Design review of a nanobody against Kocuria NrdH-redoxin

The target was NrdH-redoxin from Kocuria, a small redox protein of the thioredoxin fold, and the binder was a nanobody (VHH). All structures and outcomes described here came from computation, and none was measured in an experiment.

Target sequence: MSTLPAGPAVTLLTRPGCHLCEAARAAVARVTGDLGLGWTELDVDQDPELARRHAEEIPVVLVDGVPRDFWQIDERRLTRLLRERLAG

Starting nanobody sequence: EVQLVESGGGLVQPGRSLTLSCAASGFTSSLSPMGWYRQAPGKQRELVAAIRSSRTNYADSVKGRFTISRDNAKNSIYLQMNSLRPEDTALYYCAADSRALKKSYWGQGTQVTVSS

Structure prediction before any mutation:
Amino acid sequence: MSTLPAGPAVTLLTRPGCHLCEAARAAVARVTGDLGLGWTELDVDQDPELARRHAEEIPVVLVDGVPRDFWQIDERRLTRLLRERLAG
Amino acid sequence: EVQLVESGGGLVQPGRSLTLSCAASGFTSSLSPMGWYRQAPGKQRELVAAIRSSRTNYADSVKGRFTISRDNAKNSIYLQMNSLRPEDTALYYCAADSRALKKSYWGQGTQVTVSS
Repeated sequence: MSTLPAGPAVTLLTRPGCHLCEAARAAVARVTGDLGLGWTELDVDQDPELARRHAEEIPVVLVDGVPRDFWQIDERRLTRLLRERLAG
Repeated sequence: EVQLVESGGGLVQPGRSLTLSCAASGFTSSLSPMGWYRQAPGKQRELVAAIRSSRTNYADSVKGRFTISRDNAKNSIYLQMNSLRPEDTALYYCAADSRALKKSYWGQGTQVTVSS
């Protein structure tokens, strides 16, 4: 018997001096808050591998470690994705 | 440091076009991404368009009408605004991130007014 699925892990990758990042924080906070989920923010400048992998797409939303949106976060798409993960 | 100066705003009739320019000066190495924002009276500032390397992003309300471009030799970005509507009326701001300085920079804005 499998256990019930855990809630998705939502991570926002950002960096200092990022004019696109404030709106992204607001969007992620809004979507996860409406769904009762937490989220984390990682500063890619603290992790050179993350910075190299994602330099051209910051801010990036990861769901369970997989990039799902970047720059301007589509709240409806993110909500739909997270709801699917919660159901499944 | 970095200074951004916008120009090209003005009063235009609906359906017409304008081109905005934003020139960066000072320590301009590593400016990316750059973008255009706008703020209408009584509303929150919103992203209009952004450019990083060869990639662009646009707000849904301006897709197909506005085009952002960058001239690296002049350290400038532009916003070509076609088919202007009264709801495009706003103060337009240029923004840039400096990777070397780890700071975001903003211009003072240029006013665009679309009215008959």

Residues are numbered sequentially along each chain, not by an antibody scheme. The site on the target comprised three stretches: the loop from R15 to H19 with the helical L20 after it, the helical residues A55 to E57, and the strand residue F70 with the loop residues W71 and Q72.

In the starting design, which served as the first lead, binder residues P33, Y37, A95, D97, S104 and W106 surrounded target H19. From CDR3, D97, R99 and S104 hydrogen-bonded to the backbone of that target loop, while framework L47 rested on target L20. In CDR2, A50, R52, R55 and N57 lay against target W71, and R52 and S53 hydrogen-bonded to target E56.

The first variant tried A95->L + D97->T, and predicted binding dropped sharply. In the current lead, both CDR3 residues touched target H19, and D97 also lay against target G17 and C18 and hydrogen-bonded to the H19 backbone. The variant could not be placed reliably on the target. Leucine may have crowded the histidine, or threonine may have failed to replace the aspartate's hydrogen bond, but the two effects could not be separated.

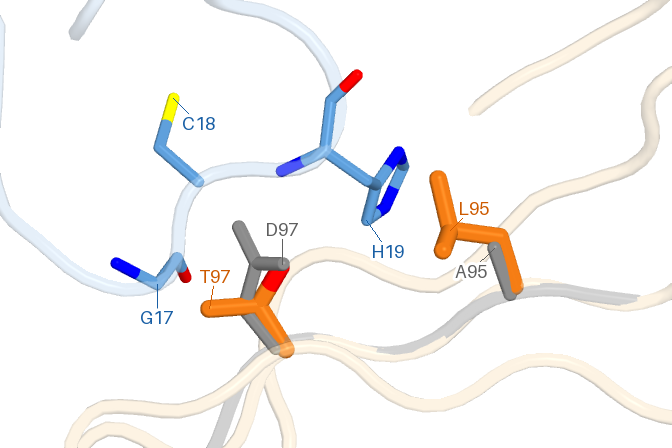
A95->L + D97->T is laid onto the earlier design's pose near target G17, C18 and H19, with old side chains in gray, new ones in orange and target residues in blue. The close-ups each come from a single predicted structure, whose polar contacts are dashed; a bond that most other predictions lack is treated as absent in the text.

As a result of R55->Y, predicted affinity fell. The CDR2 arginine had lain against target F70 and W71, and with tyrosine no dependable binding arrangement emerged. Arginine can lay a flat, positively charged group on aromatic rings from the end of a flexible chain, a fit that the stiffer, neutral tyrosine may have been unable to copy.

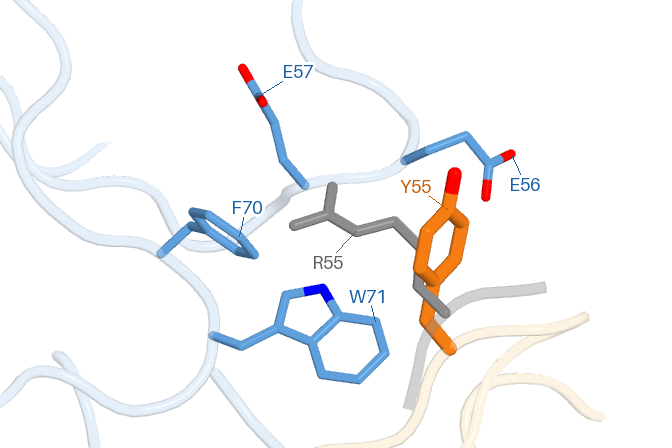
R55->Y is shown with target E56, E57, F70 and W71.

R99->N + K102->Y, both in CDR3, likely disfavored complex formation. R99 had rested against target R15, despite their like charges, and hydrogen-bonded to the backbone of target P16 and G17, whereas asparagine only grazed R15. Tyrosine settled against target D45, which K102 had hardly reached. Elsewhere, binder R55 came off target W71 and binder D97 came off target G17. The new contact apparently did not repay these losses, though neither mutation could be blamed alone.

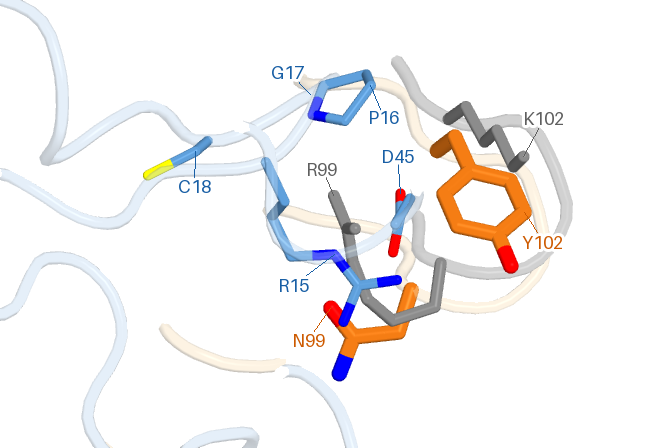
R99->N + K102->Y is shown with target R15 through C18 and D45.

When N57->S was introduced into the current lead, modelled binding held steady. Serine kept this CDR2 position against target W71 and added a hydrogen bond to target Q72, as did the backbone of binder Y58. However, binder R52 and R99 lost their packing against target E56 and R15, respectively. Gains and losses may have cancelled, and the mutation was not kept.

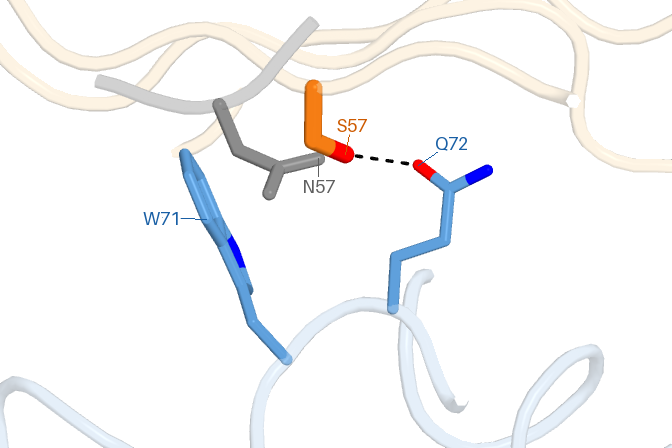
N57->S is shown with target W71 and Q72.

R99->L had no appreciable effect on predicted binding and was set aside. Leucine removed the positive charge beside target R15, but it scarcely reached that residue and gave up the hydrogen bonds to target P16 and G17. Either relief from repulsion offset the lost bonds, or the position contributed little.

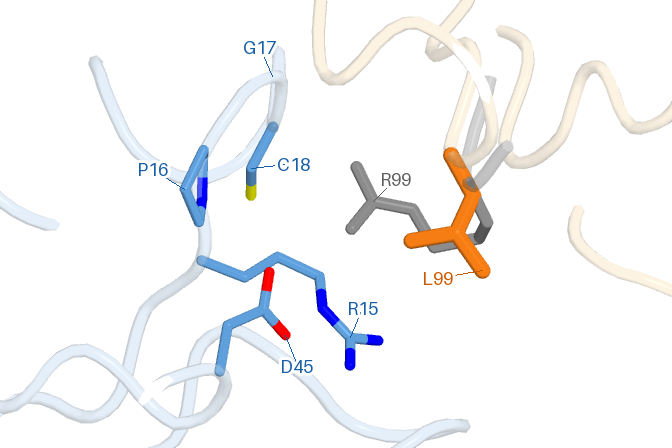
R99->L is shown with target R15 through C18 and D45.

The next variant tried A95->Y, and computed binding fell steeply. The alanine's methyl group had sat directly against target H19, and the tyrosine variant gave no trustworthy complex. With several binder residues already enclosing the histidine, there was probably no room for a large ring.

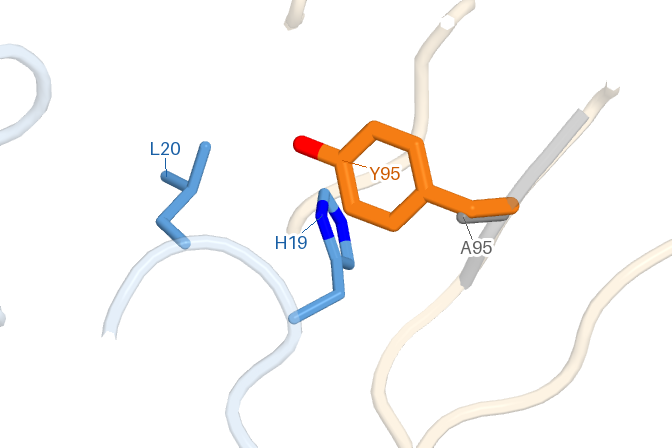
A95->Y is laid onto the earlier design's pose near target H19 and L20.

With N57->A + K103->P, much of the predicted affinity was lost. N57 had packed against target W71, while K103 in CDR3 had only brushed target G17, and the variant's position on the target was uncertain. Proline restricts the backbone and might have disturbed the neighboring binder S104, which bonded to the target loop. Alanine's share of the loss remained unknown.

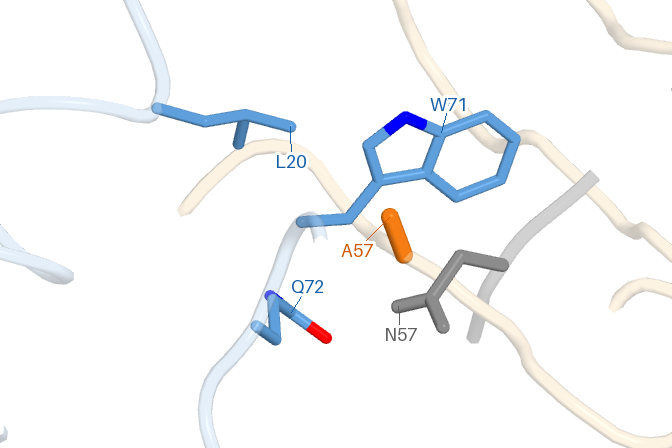
N57->A is shown with target L20, W71 and Q72.

A50->V likely favored complex formation, and this variant became the current lead. Alanine at this CDR2 position had touched target W71 only, whereas valine reached both W71 and target L20. Its two extra methyl groups plausibly filled a gap between these hydrophobic side chains, burying more nonpolar surface without displacing other contacts.

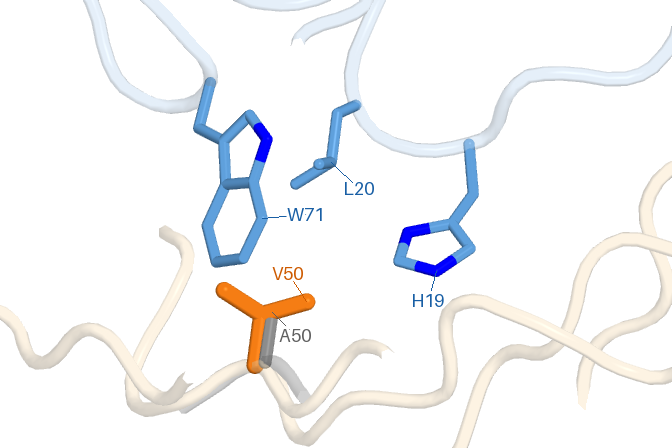
A50->V is shown with target H19, L20 and W71.

When P33->L was introduced into the current lead, predicted binding declined. This CDR1 position kept its backbone hydrogen bond and its packing with target H19, and leucine also reached target L20 and W71. Meanwhile, binder R52 lost its hydrogen bond to the backbone of target I58. The branched side chain may have fitted awkwardly, at a cost greater than the added contact was worth.

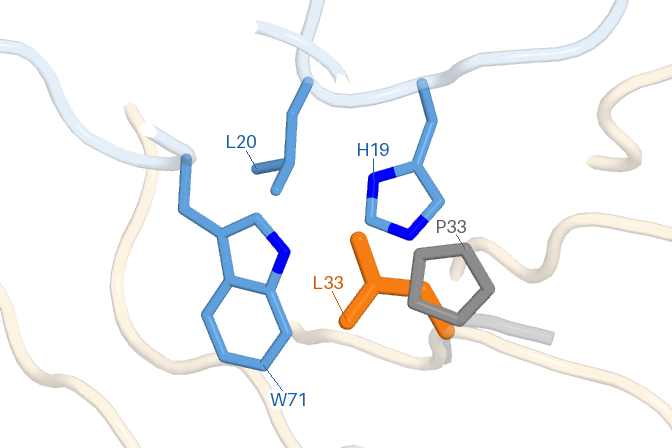
P33->L is shown with target H19, L20 and W71.

N57->G + K102->G made no real difference to modelled binding, and the lead stayed as it was. Glycine at 57 retained only a slight touch on target W71. K102 had merely skimmed target P16, G17 and D45, and its replacement still skimmed the first two. Both side chains seemed dispensable here, although opposing effects could have cancelled.

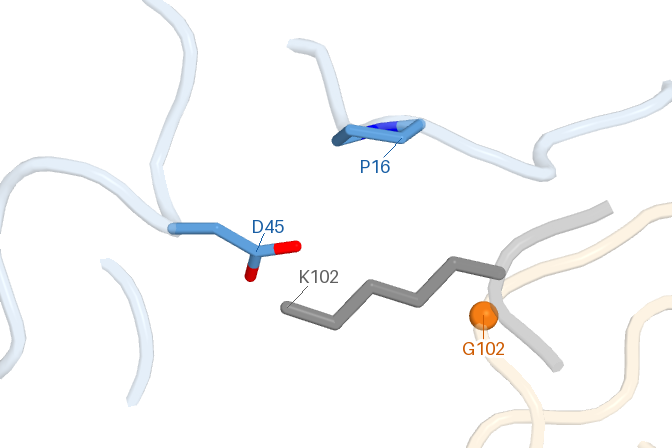
K102->G is shown with target P16 and D45.

R99->E was tried next, and predicted binding held level. Glutamate turned the like-charge pairing with target R15 into a salt bridge. Such bridges often yield little near solvent, because both charges must shed water to meet, which may explain the result. The mutation was not retained.

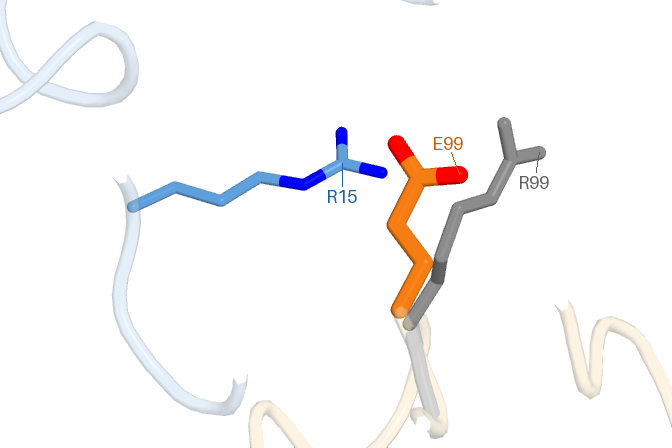
R99->E is shown with target R15.

As a result of P33->M, computed affinity was neither gained nor lost, so proline stayed. Like leucine, methionine preserved the contacts with target H19, added target L20 and W71, and cost binder R52 its bond to target I58. This time R52 also formed a salt bridge with target E56. That bridge, or the flexibility of an unbranched side chain, may explain why methionine was better tolerated than leucine.

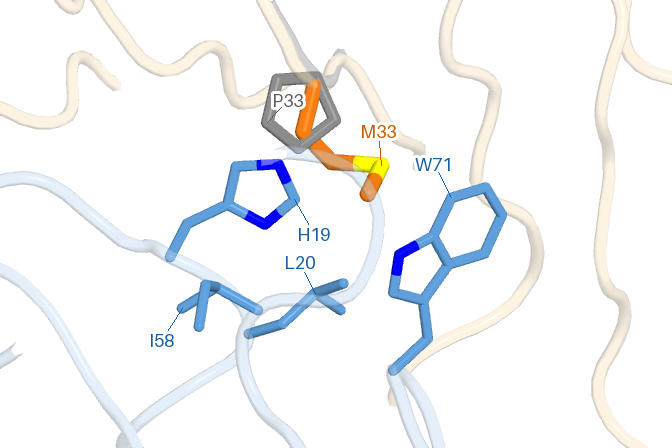
P33->M is shown with target H19, L20, I58 and W71.

A96->Y was predicted to disfavor complex formation strongly. Neither alanine nor tyrosine made more than glancing contact with target H19, but binder P33 lost its packing against H19 and binder R52 lost its bond to target I58. The damage was probably indirect, with a bulky ring at the base of CDR3 shifting the residues that formed the binding surface.

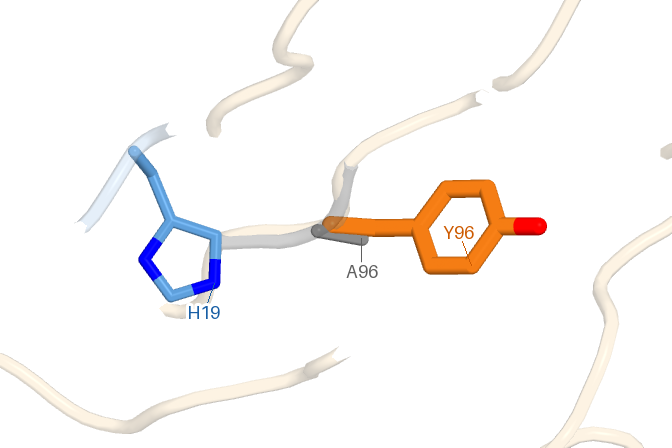
A96->Y is shown with target H19.

When T56->L was placed in the current lead, expected binding stayed about the same, and the mutation was dropped. Threonine and leucine alike lay at the very edge of contact with target W71, so this CDR2 position seemed to offer little surface for a larger hydrophobic group to bury.

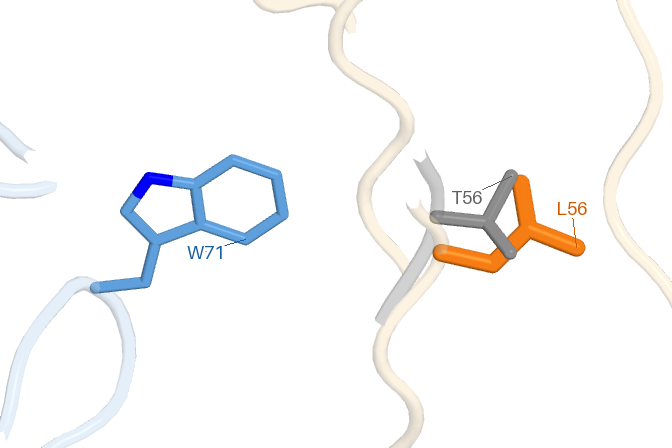
T56->L is shown with target W71.

D97->L greatly weakened predicted binding. Aspartate had fitted against target G17, C18 and H19 and hydrogen-bonded to the H19 backbone, and no credible complex was obtained with leucine. A carboxylate suits the exposed backbone NH groups typical of a loop entering a helix. Leucine has a similar branched shape but cannot accept hydrogen bonds, which suggested that polarity mattered here.

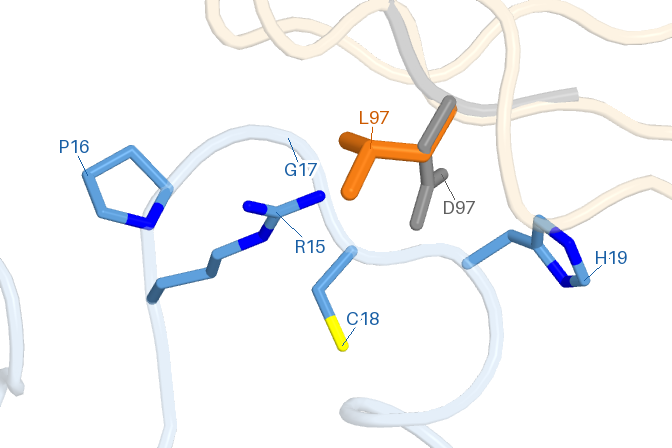
D97->L is laid onto the earlier design's pose near target R15 through H19.

With R52->G + K102->G, predicted affinity was gained, and both mutations joined V50 in the current lead. R52 had packed against target E56 and W71 and bonded to the backbone of target E56 and I58, while glycine kept only faint contact with E56 and W71. Position 102 remained marginal, near target P16 and G17. Binder S32 and the backbone of binder S53 gained hydrogen bonds to target E56, and binder S104 closed onto target G17, although binder P33 lost its packing against target H19. Removing the long arginine may have let E56 settle against CDR1 and CDR2. Neither mutation was tested alone, however, so the credit belonged to the pair.

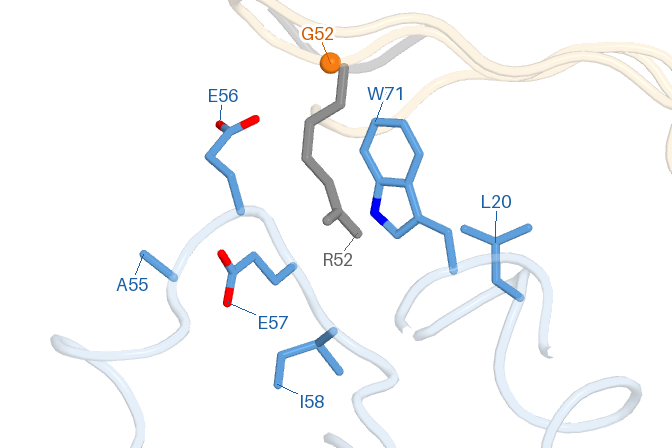
R52->G is shown with target L20, A55 through I58 and W71.

S53->P + R99->K likely hindered complex formation. Proline, which has no backbone NH, touched target E56 but lacked the hydrogen bond that the serine backbone had made. Lysine lightly touched target A55, where arginine had stood close to target R15. Binder S104 also exchanged its hydrogen bonds to target G17, C18 and H19 for a backbone-to-backbone bond with G17. Disruption at either patch could have explained the decline.

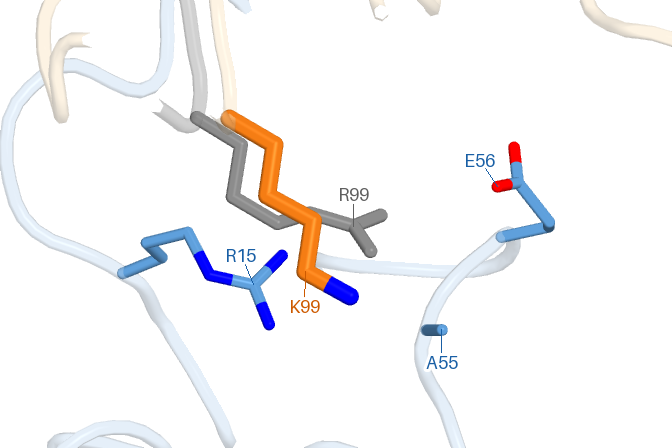
R99->K is shown with target R15, A55 and E56.

When N57->G was introduced into the current lead, modelled binding improved, and the mutation was carried forward. Asparagine had packed against target W71, whereas glycine only brushed W71 and target Q72, so the contacts did not explain the gain. The same mutation had been neutral alongside K102->G while R52 was present, which suggested that its benefit depended on glycine at binder position 52.

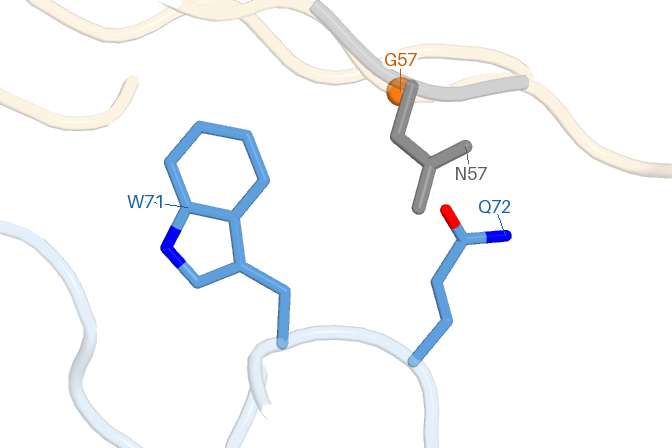
N57->G is shown with target W71 and Q72.

R99->S left predicted binding essentially unchanged and was not adopted. In this lead, arginine lay against the like-charged target R15 and formed a salt bridge with target E56. Serine made no lasting contact with the target, and binder S104 lost its packing against target H19. As with leucine and glutamate, the result implied that arginine's net contribution was small.

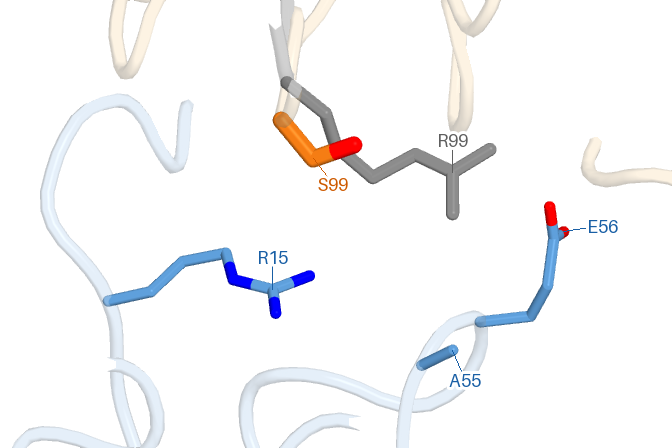
R99->S is shown with target R15, A55 and E56.

The best design overall carried A50->V + R52->G + N57->G + K102->G. It was predicted to bind far better than the starting nanobody, and its interface was modelled with confidence.

Final nanobody sequence: EVQLVESGGGLVQPGRSLTLSCAASGFTSSLSPMGWYRQAPGKQRELVAVIGSSRTGYADSVKGRFTISRDNAKNSIYLQMNSLRPEDTALYYCAADSRALGKSYWGQGTQVTVSS

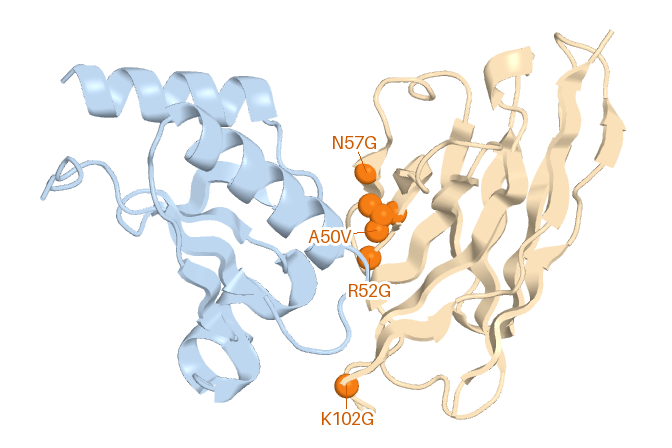
The whole final complex is shown with the target in pale blue, the binder in pale orange and the side chains that differ from the start as orange spheres.

Above all, the predictions favored a close fit around target H19 and polar partners for the backbone of its loop. In the final design, binder Y37, A95, D97, S104 and W106 enclosed the histidine, with hydrogen bonds supplied by Y37, D97, S104 and the P33 backbone. Small side chains at binder positions 95 and 96 and aspartate at 97 were preferred to every replacement tried. The roles of binder Y37, S104 and W106 were inferred from contacts alone, since none was mutated.

Around target L20, F70 and W71, the predictions favored a modest hydrophobic residue, valine, at binder position 50, with binder L47 also covering L20. Arginine was preferred at binder position 55, where it finally lay against both aromatic rings and formed a salt bridge with target E57. Glycines at binder positions 52, 57 and 102 were favored in combination, in a design where binder S32 and the S53 backbone held target E56, and the binder Y58 backbone held target Q72.

Single mutations at binder positions 56 and 99 brought no predicted gain, nor did extra bulk at 33. The changes to avoid in the binder, according to the predictions, were tyrosine at 55, 95 or 96 and leucine at 33 or 97, with proline at 53 or 103 also suspect, though each proline was tested only in a pair.